A tryptophan on a loop marked our site on the target, an HNH domain-containing protein, with aliphatic and charged side chains around it.

The target's sequence: MPFASTTIRDRRRAEVRRRDGDAPCALQITADCQALGGEIDYDARPPHPRSFTVDHIVSSDEALRLGWSQAEADALDNCQAACRQCNRAKSSGAKPVDPIRVSYVNPRFI

Our starting minibinder, 67 residues long: QSRAEAYMQRMIRQLKKMKMSSEQSEELLEKFIAQNAHGNSPMAQFMREKGLSREEAKQEMLRLLRQ

Modelled complex:
């Protein structure tokens, strides 16, 4: 999902890293991500599927539909941590994998 | 305050900056919950922490947007 520039995206990614620390992936779309509780490998580099990326909470497409400017869409409060695999899956329109059983999140993942 | 609560506060804060009709807000939140209410995502964690169904979460978020 596009930011106004790679400079802005990289700045937001650094800001999210500082704000959220070792936070798990906010998206958890893929089965691989869900199996690891959303764990991001912050030492990995692209194109590793678990590398850290920045994602728009309200997508660029939805922001445009709502009449948001690009600057509003790219604001830090609209950014979250995601693993590369899930960020790419979201951009392709993928839905979260349906679990066989939904269970409550154990607090140890917070 | 949990990470899930902090996440929700940031999302609500951002959404409040926008002028959206009630219909736009409801549609956006339905989409957001459908996309994100799975696994260990912050949205799913928030819903579990508060004991909220999908519909209840939507209504709570709408209430927060209107404050």

All structures and effects here were computed, and none was measured.

At the start, the binder's first helix ran from target Arg19 and Asp20 past Ile57 to that tryptophan, Trp68. Its second helix met target Glu62 and Leu66, and the following loop reached target Gln28. Each variant was compared with the baseline, the best design up to that point.

## R10A

Predicted affinity decreased following R10A. In the binder's first helix, Arg10 had formed a salt bridge with target Asp20 and leaned against target Arg19, despite their like charges. The variant could not be placed reliably, but alanine presumably lacked the charge and reach for those contacts.

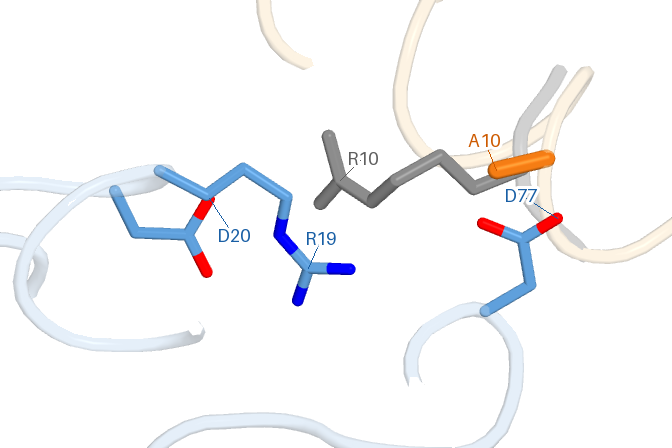
R10A, with the old side chain gray, the new one orange, and target Arg19, Asp20 and Asp77 blue. The close-ups each come from a single predicted structure, whose polar contacts are dashed; some don't hold up in repeat predictions, and the text doesn't count them.

## R48M

The R48M variant brought no predicted gain or loss. Arg48, in the binder's third helix, had only grazed target Ser103, so there was probably little to lose, though the variant's placement was uncertain.

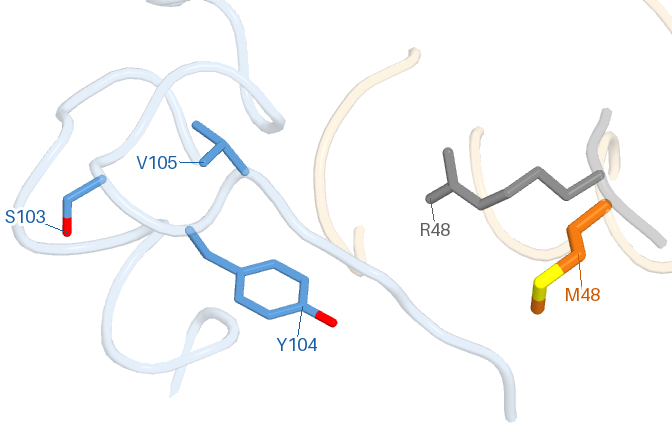
R48M with target Ser103, Tyr104 and Val105.

## R48K

With R48K, the binder was predicted to hold about as tightly as the baseline. Lysine kept the charge but made no lasting target contact. New contacts from binder Asn40 to target Gly37, and binder Ser41 to target Ala26, brought no evident benefit.

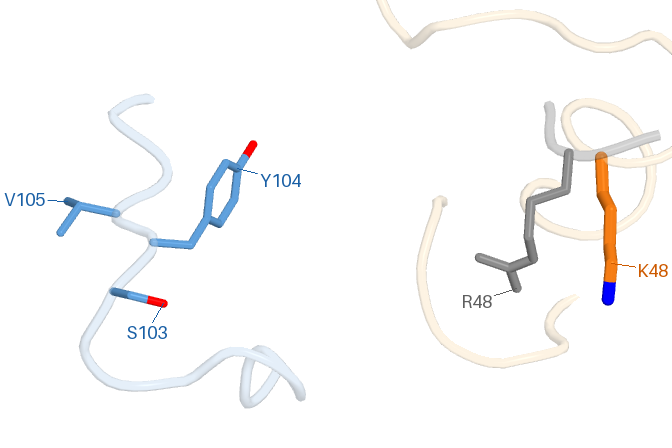
R48K with target Ser103, Tyr104 and Val105.

## M11E

Swapping in M11E gave a weaker predicted binder. Met11, in the binder's first helix, had rested on target Ile57. No dependable arrangement emerged for glutamate, but burying a charge against that hydrocarbon would likely be costly.

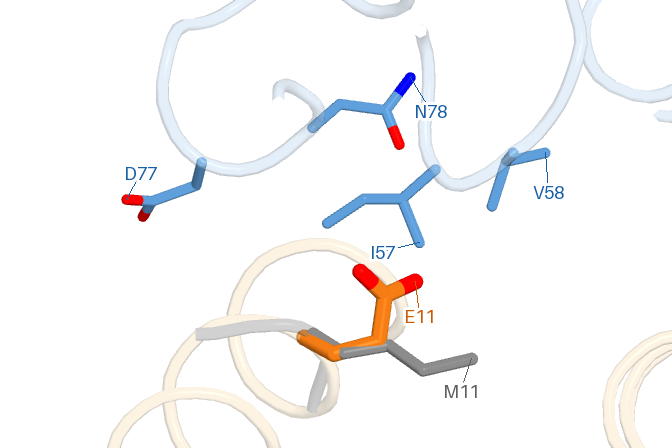
M11E laid onto the earlier design's pose, with target Ile57, Val58, Asp77 and Asn78.

## R48I

R48I left predicted target engagement comparable to the baseline. The variant's position on the target was unresolved, but three tolerated replacements suggested that binder Arg48's brush with target Ser103 mattered little.

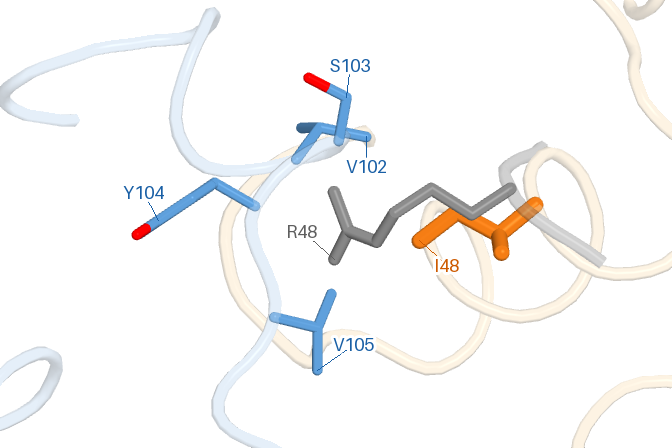
R48I with target Val102, Ser103, Tyr104 and Val105.

## N36L

Computed affinity was maintained following N36L. Like asparagine, leucine in the binder's second helix only skimmed target Ala26 and Leu27, and it also brushed Gln80. Binder Phe32 gained contact with target Val58 while binder Leu15 left target Trp68, possibly an even trade.

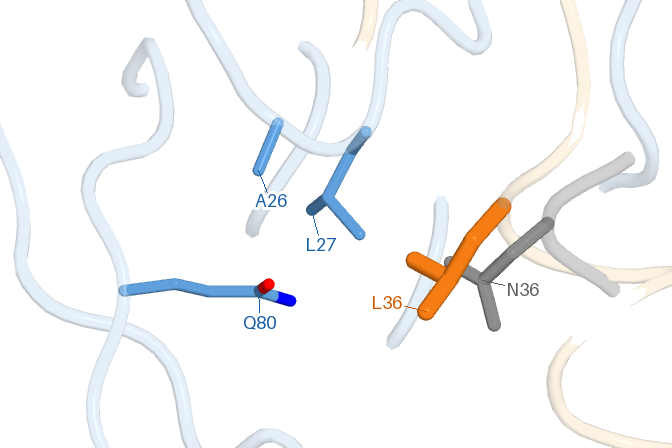
N36L with target Ala26, Leu27 and Gln80.

## R10L

The R10L variant was predicted to bind worse and was dropped. Its placement was unreliable, but leucine, like alanine, could not replace the salt bridge to target Asp20. Hydrophobic bulk was apparently no substitute for a long, charged side chain.

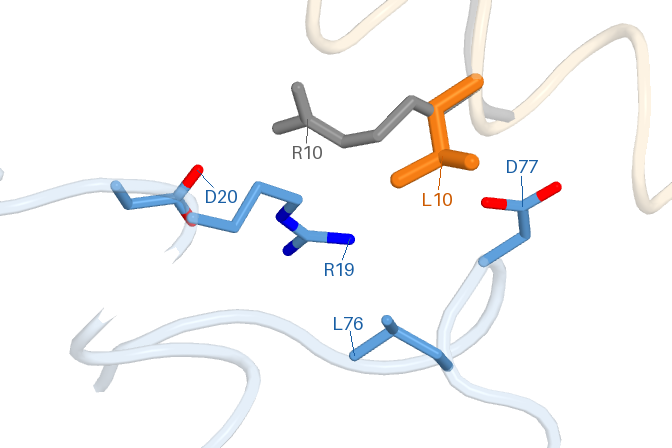
R10L laid onto the earlier design's pose, with target Arg19, Asp20, Leu76 and Asp77.

## I12V

With I12V, the modelled binding was about as tight as before. Ile12, in the binder's first helix, had no persistent target contact, so losing a methylene probably cost little, although the variant's fit remained uncertain.

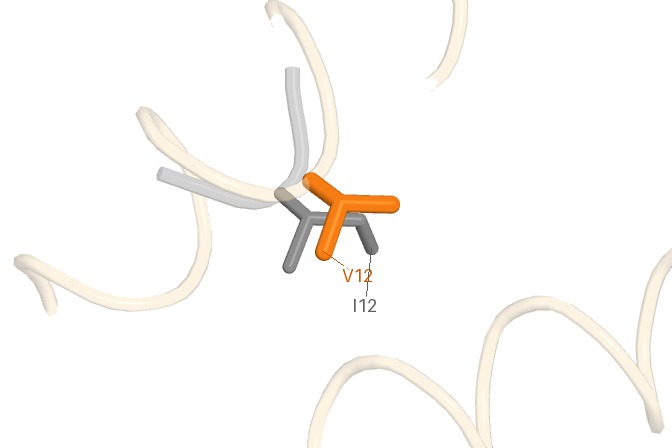
I12V, with no target residue close enough to be drawn.

## M11I

Swapping in M11I gave a far stronger predicted binder, which became the baseline. Isoleucine sat on target Ile57, as methionine had. Binder Met18 and Leu28 now reached target Val58, and binder Gln35 met target Lys90, while some contacts with target Leu66, Trp68 and Glu72 disappeared. A stiffer, branched hydrophobe may have seated the helices better.

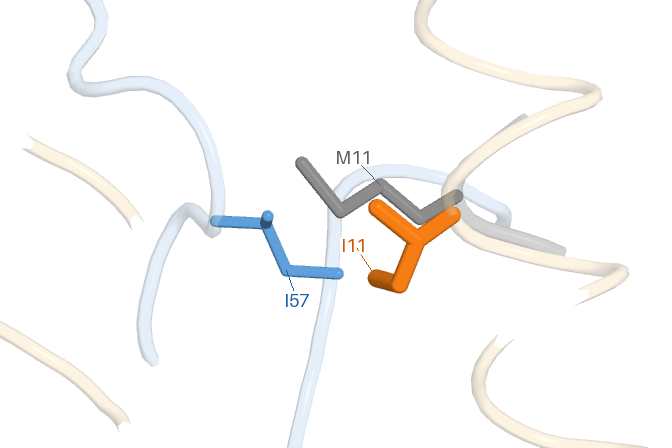
M11I with target Ile57.

## N36M

N36M sharply reduced predicted engagement. In this baseline, binder Asn36 hydrogen-bonded to target Gln80, and methionine exchanged that bond for contact with target Leu27. The bond had been absent when leucine was tolerated here, which may explain the different outcomes.

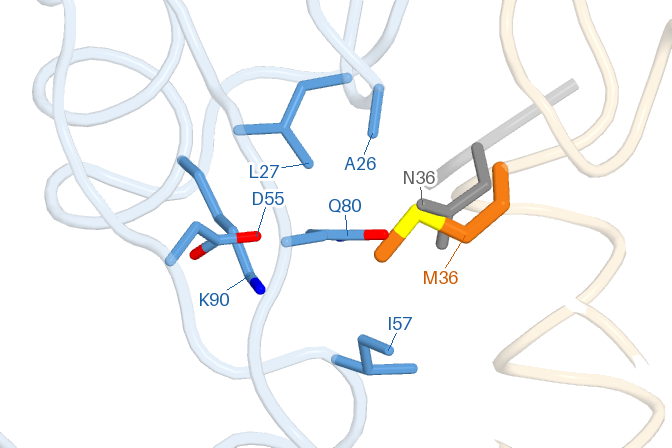
N36M with target Ala26, Leu27 and Gln80 among the residues drawn.

## S41A

Predicted affinity held steady following S41A, so serine stayed. In the binder's loop, serine had lightly touched target Cys25, Ala26 and Gln28. Alanine settled more closely on the latter two, without apparent reward.

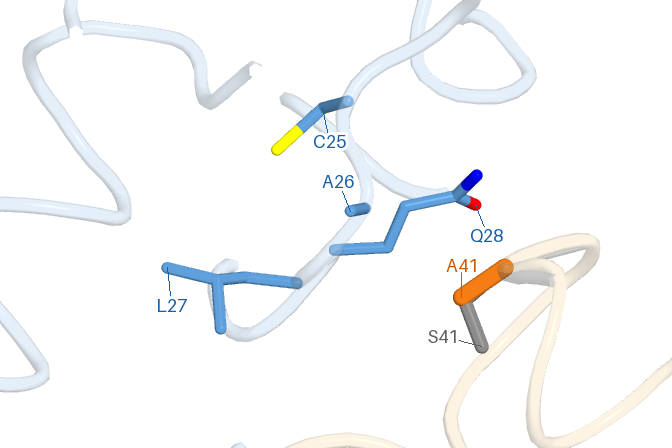
S41A with target Cys25, Ala26, Leu27 and Gln28.

## G39K

The G39K variant was dropped, with far worse predicted binding. Binder Gly39 had just reached target Gln28 and Gln34, and the variant could not be positioned with confidence. The loop may have needed glycine's small size or backbone freedom.

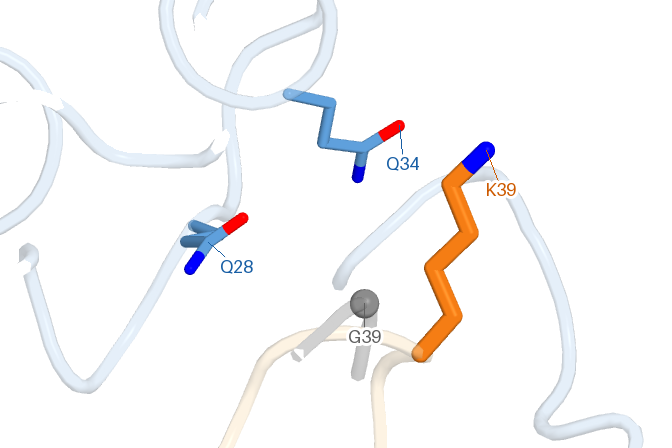
G39K with target Gln28 and Gln34.

## N36Y

With N36Y, the binder was predicted to be far looser than the baseline. Tyrosine lay against target Leu27 and hydrogen-bonded to target Asp55 and Lys90, but the bond to Gln80 was gone, and binder Met18 left target Val58. As with methionine, new contacts seemingly could not replace asparagine's particular fit.

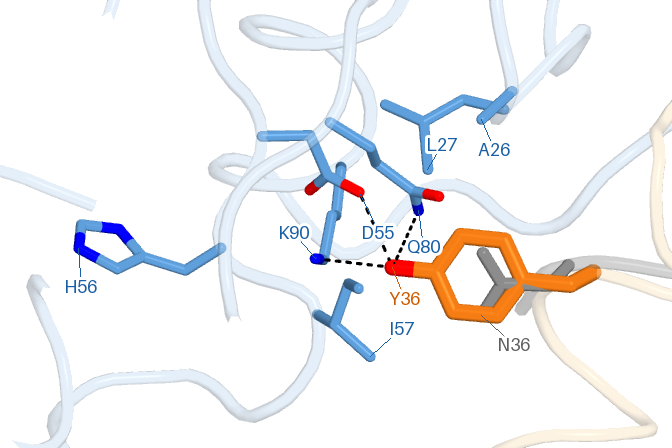
N36Y with target residues including Leu27, Asp55, Gln80 and Lys90.

## H38Y

Swapping in H38Y gave a much weaker predicted binder. His38, in the binder's loop, had nestled against target Gln28, Ile29 and Pro96. The larger ring may not have fitted, though there was no trustworthy structure to check.

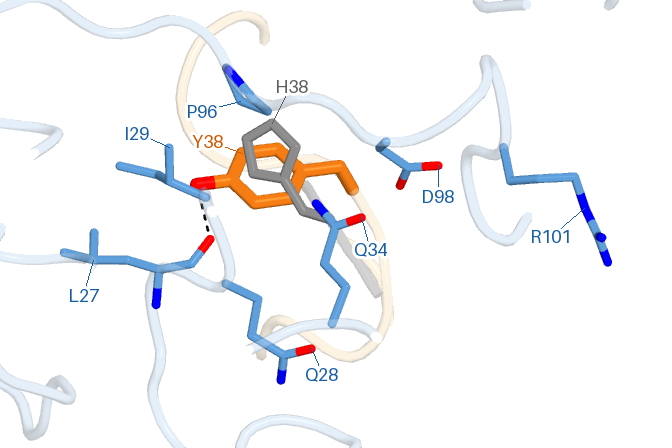
H38Y with target residues including Gln28, Ile29 and Pro96.

## F32I

F32I greatly improved predicted engagement and joined M11I in the baseline. In the binder's second helix, phenylalanine had rested on target Ile57, whereas isoleucine met Val58. Binder Gln14 regained a hydrogen bond to the backbone of target Glu72, and binder Leu15 returned to target Trp68, although binder Lys17 lost a salt bridge to target Asp77. Perhaps the smaller side chain let both helices resettle.

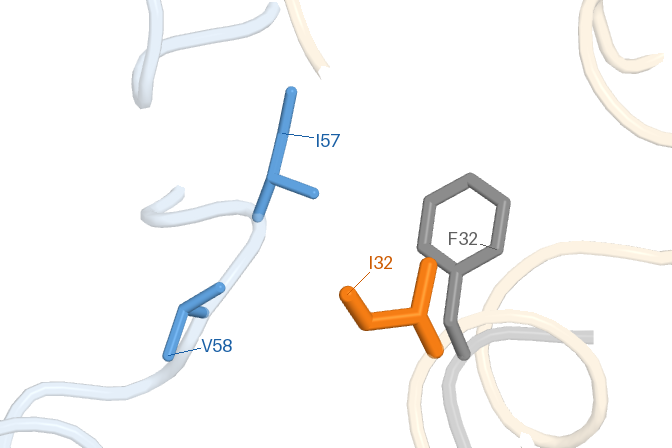
F32I with target Ile57 and Val58.

## Q14F

Predicted affinity increased following Q14F, and the substitution was carried forward. Gln14, in the binder's first helix, had touched target Trp68 and Asn78 and bonded to the Glu72 backbone. Phenylalanine gave up that bond but spread across target Trp68, Glu72, Ala75, Asp77 and Asn78. Binder Met20 and Leu28 also closed on the tryptophan as Leu15 withdrew. Broader packing plausibly outweighed the lost bond.

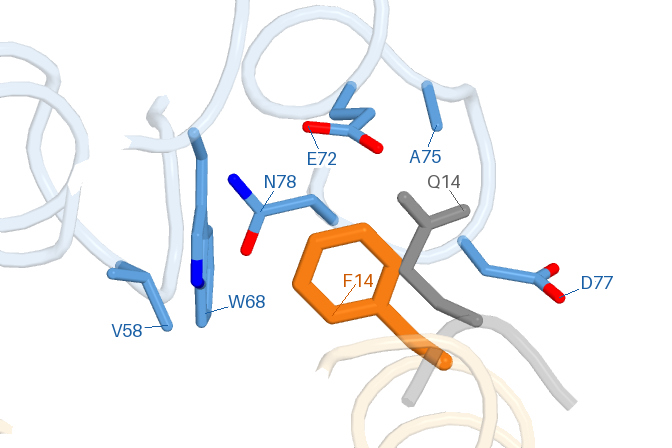
Q14F with target Val58, Trp68, Glu72, Ala75, Asp77 and Asn78.

## P42S

The P42S variant showed neither gain nor loss in predicted binding, so proline stayed. Pro42, in the binder's third helix, had sat against target Ala26. Serine lost that contact, perhaps offset by new hydrogen bonds from binder Asn40 to target Gln28 and the Gly37 backbone.

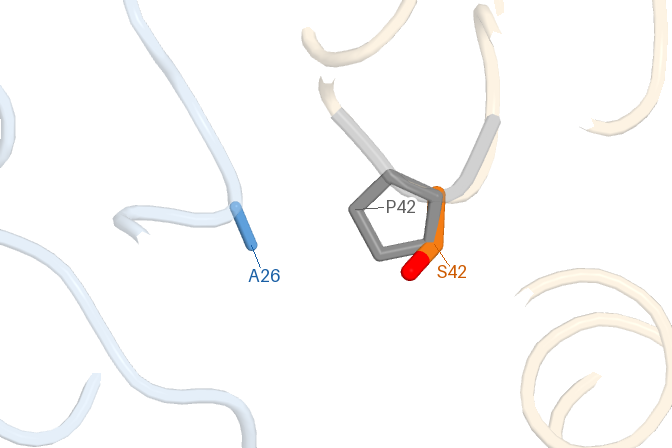
P42S with target Ala26.

## What this target wanted

The best design carried M11I, F32I and Q14F. Its interface was confidently modelled, and it was predicted to bind far better than the start.

Its sequence: QSRAEAYMQRIIRFLKKMKMSSEQSEELLEKIIAQNAHGNSPMAQFMREKGLSREEAKQEMLRLLRQ

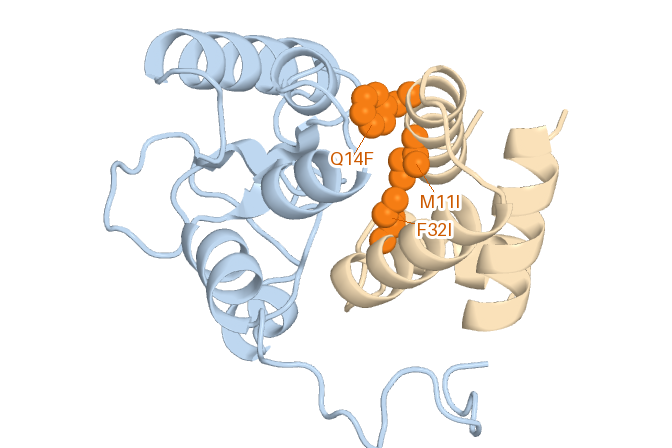
The whole final complex, with the target pale blue, the binder pale orange, and side chains that differ from the start as orange spheres.

The predictions favored a hydrophobic centre with the right shapes. Compact, branched isoleucines at binder positions 11 and 32 covered target Ile57 and Val58. An aromatic ring at binder position 14 lay against target Trp68, supported by binder Met18, Met20 and Leu28.

Around that centre, they favored keeping binder Arg10 and Asn36. The asparagine hydrogen-bonded to target Gln80, while the arginine ended up against target Arg19 and Asp77 without its original salt bridge, so its reach may have mattered as well as its charge. Binder Arg13, Glu27 and Lys31 formed salt bridges with target Asp77, Arg65 and Glu62, respectively, though these positions were never varied. In the binder's loop, His38 and Gly39 were best left alone.

The changes to avoid in the binder, by these predictions, were a negative charge at 11, alanine or leucine at 10, bulkier replacements at 38 or 39, and displacing Asn36 once its hydrogen bond had formed. Positions 12, 41, 42 and 48 tolerated the substitutions tried but offered no predicted gain.